Engineer: How does the starting design, an 84-residue minibinder, sit on immunity protein 35 of a polymorphic toxin system from Oxalobacteraceae?

Target: MMISADAAQAMILQFCEGDTQSPRYVKHAIQCCILSERGDYWIIRANSEAYVVHGRSEHCYVGVNAFLLDVLSGKIETVVSGNRVSHYLQDKYDVRDAAGQAYVLEPAFERSDKAAVVRLRQTLACRLPHALALLSPEHRSWLTGQRRVMQWAQRELMANGVATEVMLRPGPGGALHIPEQIWHWDLLLAELKRLPGLV

Starting design: MSEEEEEEIEELREKGYSRLIRALIKYSDDFDDVPDDVLFDIHYKMEDLLDKVKTEEELDEAEEEYIKEIERRIREFKRKKRRR

Structure prediction before any mutation:
């Protein structure tokens, strides 16, 4: 049985307001309540009533983008201001969809494609044998991490003429894990040049 | 020859590729300024040697032969560079 939008909103207000007898009690109001694309969460924004209803910006709490309320369990998750709700949800869905597998970034060309190998060498500013080694069975799994991060790396590499593909694999193999926090082109290049056993 | 034997040979050749490319990398400093087409020729010699490999002993022999080829090409390149 799915928790109704009205029940979800009441639960979020209680979560935000706490004890009405507290001297710290601040009445809250709902800014919005929408169902997630897969229908598994209520996405709810709430803030002080003074801010939401009366426009008093000095009463706006910061630090929370939205609450996610599980439509079945009622469990509440908080999406902090630094995160987009769409990214948070998509990352959760990607883990679920992977079903224990790993997202891996791999070359989408063969070592017989001389022009592609030269482009790889030039892009990485490495020697040709290192570029050829990146196409060996041992080292073809380049990077692993969140699907969104792998897709970003793929777009950056493609923009530089290096064709890649994001694959689901039973495990990451020898791929280098990259986190989402800070991702820069120079770091991608540095990690690809440091394949295990080649330095 | 069974399909199982063919698969074992292909696995051995893929293992061999990894071994021989690592050998080539160890000599990378000696190939400074060598044109890419010459390096591709050296690489294709690796592929030719691996195509003949069916046993672990033959892989060991292919690796030794490949290292000899690498060293020969380095000496040849350095000789031409000094003459220039």
């Amino acid at each position: 049985m799915m928790i109704s939008a009205d029940a979800a909103q009441a639960m979020i207000l209680q979560f935000c307001e706490g004890d009405t007898q507290s001297p710290r009690y601040v009445k809250h109001a709902i800014q919005c309540c929408i169902l997630s694309e897969r229908g598994d969460y209520w996405i709810i924004r709430a803030n002080s009533e003074a801010y939401v209803v009366h426009g008093r910006s000095e009463h706006c709490y910061v630090g929370v983008n939205a609450f996610l309320l599980d439509v079945l369990s009622g469990k509440i998750e908080t999406v902090v201001s630094g995160n987009r709700v769409s990214h948070y949800l998509q990352d959760k869905y990607d883990v679920r969809d992977a079903a224990g597998q790993a997202y891996v970034l791999e070359p989408a060309f063969e070592r017989s494609d001389k022009a592609a190998v030269v482009r790889l060498r030039q892009t990485l500013a490495c020697r040709l044998p290192h570029a050829l080694a990146l196409l060996s069975p041992e080292h073809r799994s380049w990077l692993t991490g969140q699907r969104r991060v792998m897709q970003w790396a793929q777009r950056e590499l493609m923009a530089n003429g290096v064709a890649t593909e994001v694959m689901l694999r039973p495990g990451p193999g020898g791929a280098l894990h990259i986190p989402e926090q800070i991702w820069h082109w120079d770091l991608l290049l540095a990690e690809l040049k440091r394949l295990p056993g080649l330095v | 020859m069974s399909e199982e034997e063919e698969e074992e040979i292909e696995e051995l050749r893929e293992k061999g590729y990894s071994r021989l490319i690592r050998a080539l990398i160890k000599y990378s400093d000696d190939f400074d300024d060598v044109p890419d087409d010459v390096l591709f020729d050296i690489h294709y010699k690796m592929e030719d040697l691996l195509d003949k490999v069916k046993t672990e002993e033959e892989l060991d022999e292919a690796e030794e032969e490949y290292i000899k080829e690498i060293e020969r090409r380095i000496r040849e390149f350095k000789r031409k560079k000094r003459r220039r």

Analyst: Every structure and outcome here is computed, and nothing is measured. Residues numbered above 100 are the target's, the rest the binder's. The binder's first helix lies along Pro129, Leu132 and Pro137, and its second covers Lys114, Val117, Val118 and Leu128. Salt bridges reach Arg111, Arg121, Arg127 and Glu138.

Engineer: Take S18A, D32E and F40N. Ser18 grazes Ser136 to Glu138, Asp32 pairs with Arg127, and Phe40 covers Lys114, Val117, Val118 and Leu128. Is this mutant likely to gain or lose affinity?

Analyst: Likely to lose a great deal. Ala18 has no steady contact, Glu32 only brushes Arg127, and Asn40 hardly reaches Val118 and Arg121. The Arg22 bridge to Glu138 also goes. Uncovering a hydrophobic patch is a plausible cause, though the swaps come together.

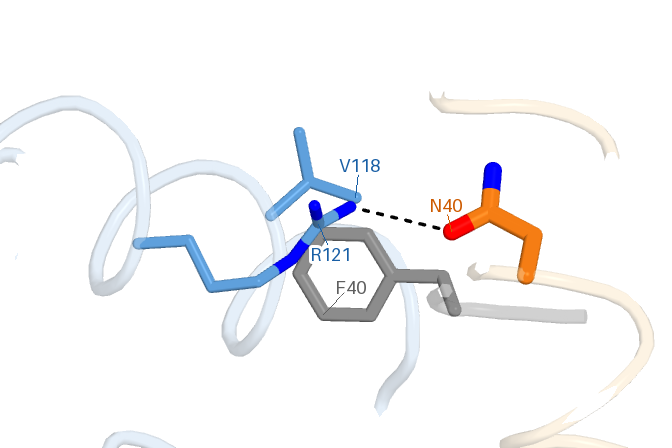
F40N near target Val118 and Arg121, with the old binder laid onto the new pose, the old side chain gray, the new one orange and target residues blue. Only one of the repeated predictions is pictured each time, with dashes for its possible hydrogen bonds; the description keeps to bonds found in a majority of the models.

Engineer: Now E14I, I25K and H43Q. Glu14 rests against Pro137, Ile25 against Pro129, His130 and Leu198, and His43 against Leu132. Do they raise binding?

Analyst: They don't; predicted binding falls sharply. Ile14 and Gln43 keep the same neighbours. Lys25 retains His130 and hydrogen-bonds to the Gly197 and Val199 backbone, but leaves Pro129 and Leu198. Tyr17 loses its hydrogen bond to the Leu132 backbone. The new polar contacts may not repay those losses.

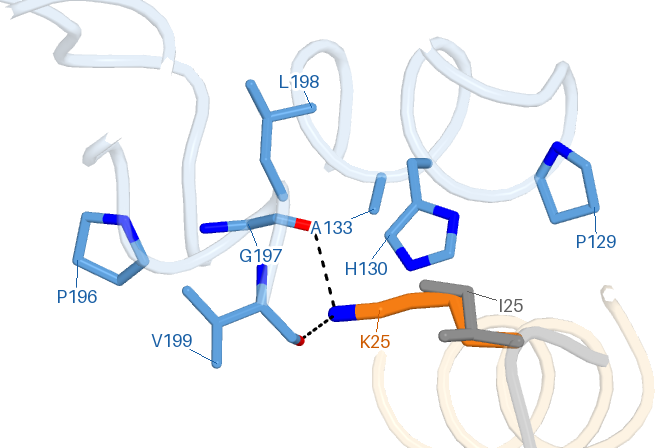
I25K with target Pro129, His130 and Gly197 to Val199.

Engineer: Asp36, in the second helix, bridges to Arg121 and touches Leu128. Does D36K push affinity up or down?

Analyst: Far down, by prediction. The mutant can't be placed reliably, so its contacts are unknown. Lysine probably turns attraction to Arg121 into repulsion.

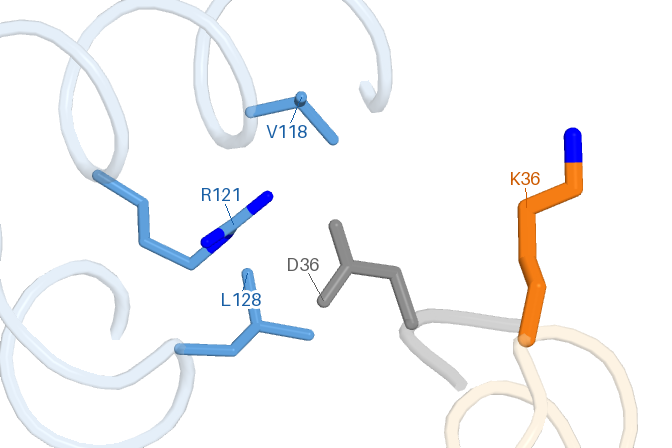
D36K laid onto the earlier design's pose, near target Val118, Arg121 and Leu128.

Engineer: Ser28, in the first helix, skims Arg127, Pro129 and His130. How does S28D alter the interaction?

Analyst: The modelled interaction is enhanced, making this the current lead. Asp28 lies against Arg127, makes a backbone hydrogen bond with it, and hydrogen-bonds to His130. Ile21 gains Pro129, while Asp29 gives up its Arg127 bridge. A short acid seems to suit this basic, polar spot.

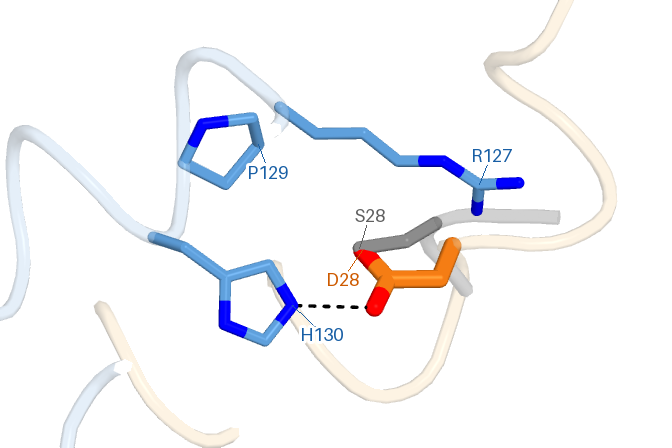
S28D with target Arg127, Pro129 and His130.

Engineer: With Asp28 in place, try F40L, replacing the ring over Lys114, Val117, Val118 and Leu128. Is a gain or a loss likely?

Analyst: Likely neither; affinity probably holds, and the current lead stays. Leu40 keeps Lys114 and Leu128 but leaves the valines, and Tyr44 gains a hydrogen bond to the Arg111 backbone. A smaller hydrophobic side chain apparently suffices.

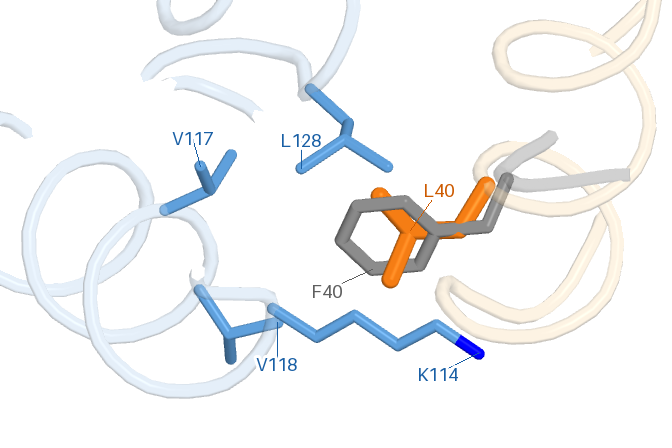
F40L with target Lys114, Val117, Val118 and Leu128.

Engineer: Asp32, in the loop between those helices, forms a salt bridge with Arg127. Say whether D32L raises binding.

Analyst: It doesn't; it lowers predicted binding. Leu32 lies against Arg127 but can't pair with its charge, which likely explains the drop. Ile21 also slips off Pro129.

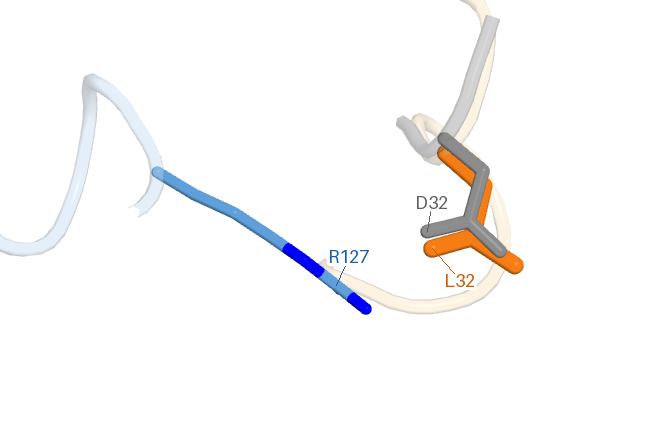
D32L beside target Arg127.

Engineer: Next come Y17L, F31E and F40S. Tyr17 touches Arg111 and Ser136 and bonds to the Leu132 backbone, Phe31 has no steady partner, and Phe40 covers its hydrophobic patch. Up or down?

Analyst: Steeply down in the predictions. Leu17 keeps only Arg111, Glu31 finds no partner, and Ser40 just grazes Leu128. The links from Asp28 to His130 and from Asp32 to Arg127 also go. Removing both large interface rings probably leaves too little surface buried.

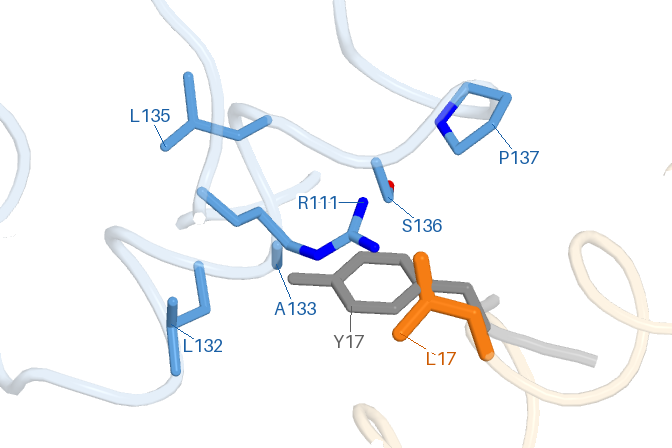
Y17L with target Arg111, Leu132 and Leu135 to Pro137.

Engineer: Tyr44 leans on Lys114, Glu47 bridges to Arg111, and Lys54, in a loop, has no steady contact. What do Y44F, E47L and K54E do to the interaction?

Analyst: They are predicted to enhance it, and this mutant becomes the current lead. Phe44 meets Ser112, Leu47 lies against Arg111 and Ser112, and Glu54 stays free. Tyr17 gains Leu135, and His43 hydrogen-bonds to the Arg111 backbone, though Ile21 leaves Pro129. Nonpolar side chains may seat this target loop better, but no swap can be credited alone.

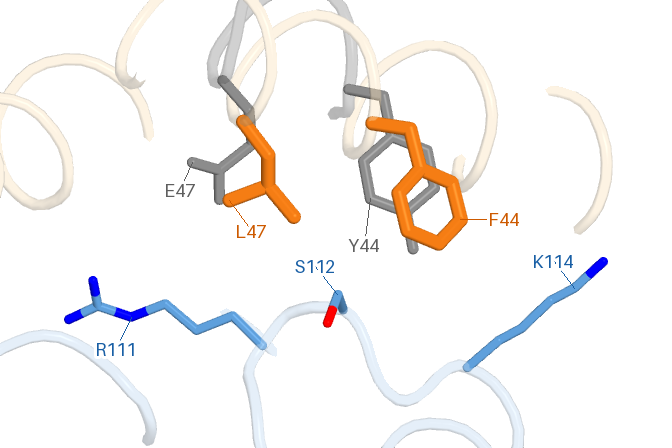
Y44F and E47L with target Arg111, Ser112 and Lys114.

Engineer: On that background, assess L24F, F31L and D32E. Leu24 touches Pro129, Phe31 skims Arg127 and Pro129, and Asp32 now only brushes Arg127.

Analyst: Affinity probably holds, so the current lead stands. Phe24 reaches Leu132 as well as Pro129, Leu31 grazes Arg127, and Glu32 rests against it. Asp36 lies less closely against Arg121. The swaps preserve hydrophobicity or charge, which may be why they are tolerated.

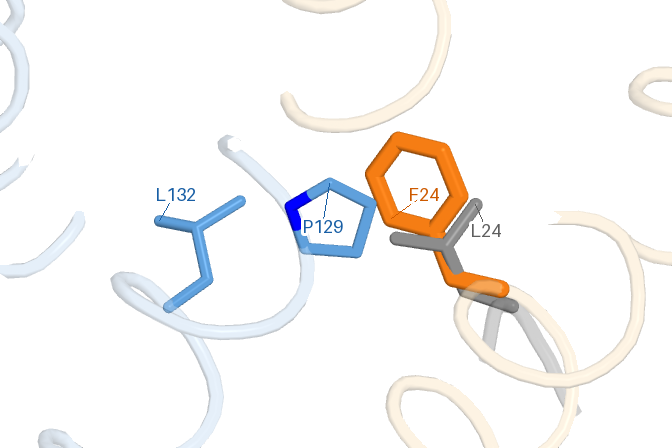
L24F with target Pro129 and Leu132.

Engineer: Do E6K, D28S and D30A raise binding? Glu6 and Asp30 have no steady contacts. Asp28 now lies against Arg127 with both a salt bridge and a backbone hydrogen bond.

Analyst: They don't; computed binding is flat, and the current lead stays. Ser28 keeps just the backbone bond, Lys6 and Ala30 remain free, and Ile25 gains Leu198. Given the earlier gain from Asp28, the contacts don't really explain this. Its value may depend on the surrounding sequence.

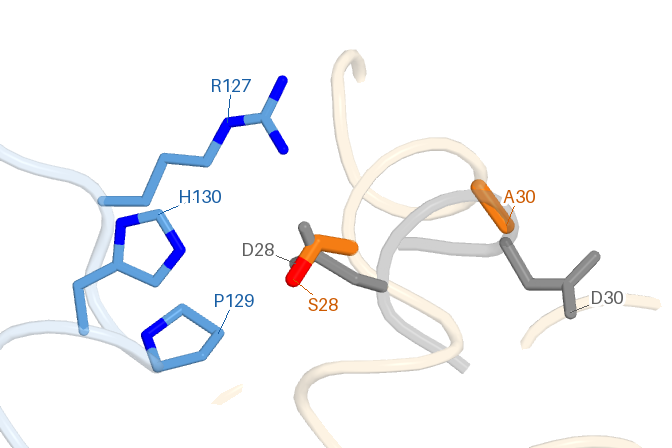
D28S and D30A with target Arg127, Pro129 and His130.

Engineer: I'd welcome your opinion on R22Y, D28E and H43I. Arg22 pairs with Glu138, Asp28 holds Arg127, and His43 touches Leu132 and bonds to the Arg111 backbone. Which way does affinity go?

Analyst: Down, by a large predicted margin. Tyr22 has no steady partner, Glu28 trades Arg127 for a hydrogen bond to His130, and Ile43 keeps only Leu132. Tyr17 also leaves Leu135, and Leu47 leaves Ser112. Losing polar links across the site at once is probably too costly.

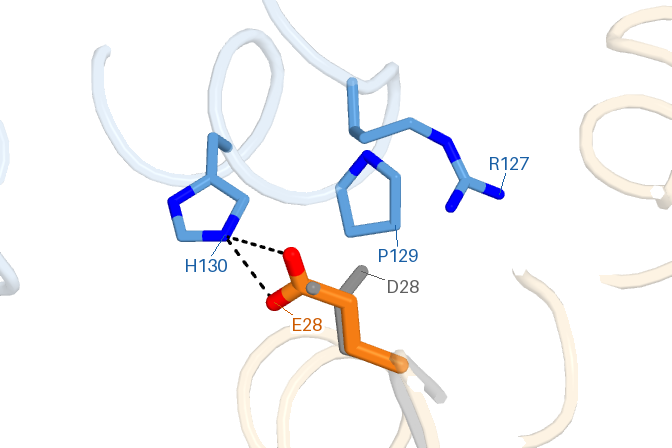
D28E with target Arg127, Pro129 and His130.

Engineer: Leu24 sits against Pro129, Phe40 over its patch, and Leu47 against Arg111 and Ser112. State how L24F, F40H and L47K alter the interaction.

Analyst: It is expected to be greatly diminished, and no trustworthy placement emerges. Phe24 is tolerated in an earlier mutant, so suspicion falls on the more polar His40 over hydrophobic residues and on Lys47 beside positive Arg111.

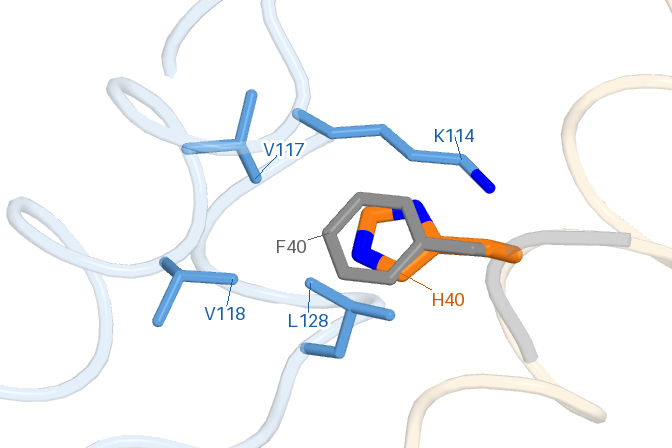
F40H with target Lys114, Val117, Val118 and Leu128.

Engineer: Consider E14V, Y17S and D36G. Glu14 now bridges to Arg111, and Asp36 to Arg121. Tyr17 touches Arg111, Leu135 and Ser136 and bonds to the Leu132 backbone. Gain or loss?

Analyst: Likely a heavy loss, with the binding position left uncertain. Both arginines lose their acidic partners, serine can't fill the ring's space, and glycine may loosen the second helix. Any of these could contribute.

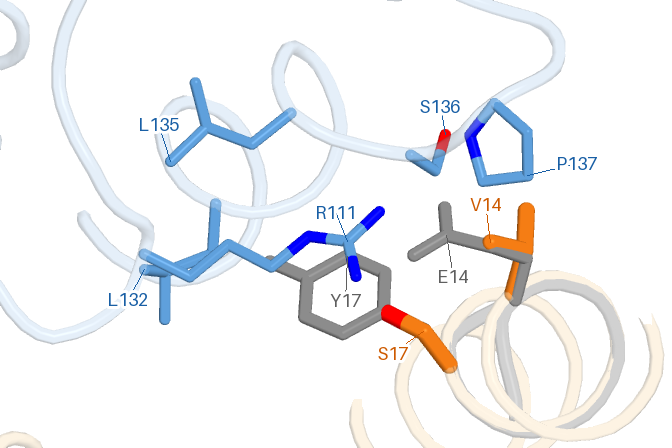
Y17S and E14V laid onto the earlier design's pose, near target Arg111, Leu132 and Leu135 to Pro137.

Engineer: Leu39, in the second helix, rests against Leu128. Does L39D raise binding?

Analyst: It doesn't; predicted binding drops greatly. Asp39 still meets Leu128, while Asp36 loses its close fit against Arg121. A carboxylate pressed against leucine probably sheds water without gaining a polar partner.

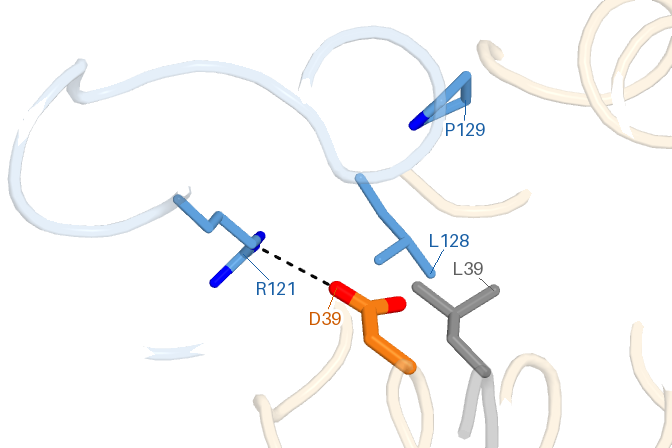
L39D with target Arg121, Leu128 and Pro129.

Engineer: Do E14I, Y17W and L24F push affinity up or down? They replace the acid paired with Arg111, the tyrosine bonded to the Leu132 backbone, and the leucine against Pro129.

Analyst: Well down, as modelled. Ile14 meets Pro137 instead of Arg111, and Phe24 keeps Pro129. Trp17 touches Arg111, Ser136 and Pro137 but lacks the backbone bond. Ile21 leaves Leu132, and the Asp28 bridge to Arg127 breaks. The bulkier ring may shift the first helix, though it isn't tried alone.

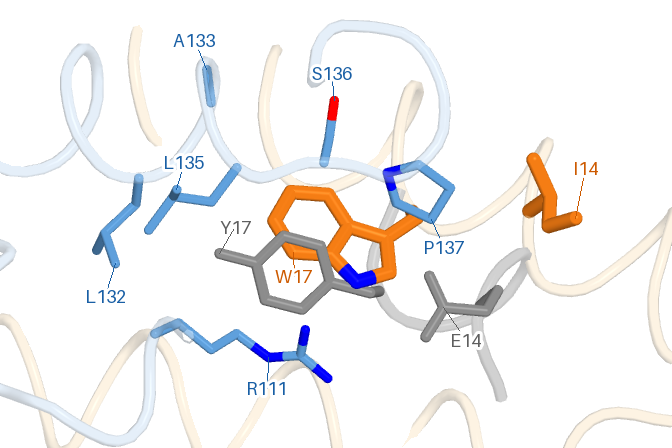
Y17W and E14I with target Arg111, Leu132 and Leu135 to Pro137.

Engineer: His43 touches Leu132 and hydrogen-bonds to the Arg111 backbone. How does H43Y alter the interaction?

Analyst: It leaves the predicted interaction essentially unaltered, so the current lead remains. Tyr43 keeps both contacts, suggesting that either ring can do the job.

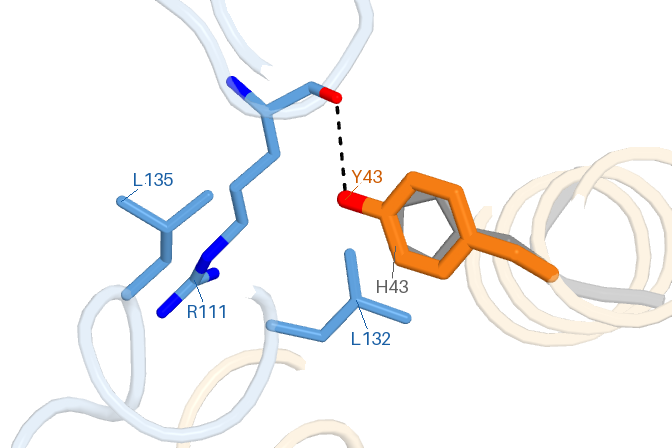
H43Y with target Arg111, Leu132 and Leu135.

Engineer: Which design comes out best overall?

Analyst: The one carrying S28D, Y44F, E47L and K54E. It is predicted to bind better than the start, with a confidently modelled interface.

Final design: MSEEEEEEIEELREKGYSRLIRALIKYDDDFDDVPDDVLFDIHFKMLDLLDKVETEEELDEAEEEYIKEIERRIREFKRKKRRR

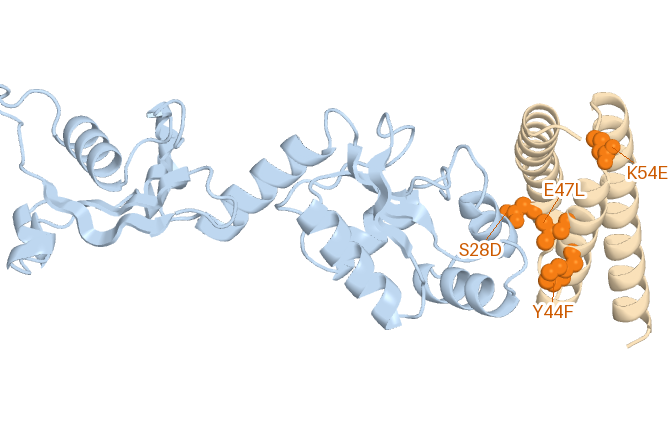
The whole final complex, with the target pale blue, the binder pale orange and the side chains that differ from the start as orange spheres.

Engineer: What does this target want from a binder?

Analyst: The predictions favor a hydrophobic centre: Ile21 against Leu132 and Ala133, leucine or phenylalanine at 24 against Pro129, Leu39 against Leu128, and phenylalanine or leucine at 40. Near the Arg111 loop they favor Phe44 and Leu47 as a pair, with Tyr17 and histidine or tyrosine at 43 bonding to the target's backbone.

Around the rim they favor complementary charges: Asp36 for Arg121, acids at 28 and 32 for Arg127, Glu14 for Arg111 and Arg22 for Glu138. The case for the last two rests on combined swaps, and serine can serve at 28 in one setting. The clearest things to avoid are lysine at 36, aspartate at 39 and leucine at 32. Mutants with a polar residue at 40 or without Tyr17 also fare poorly, though always alongside other swaps.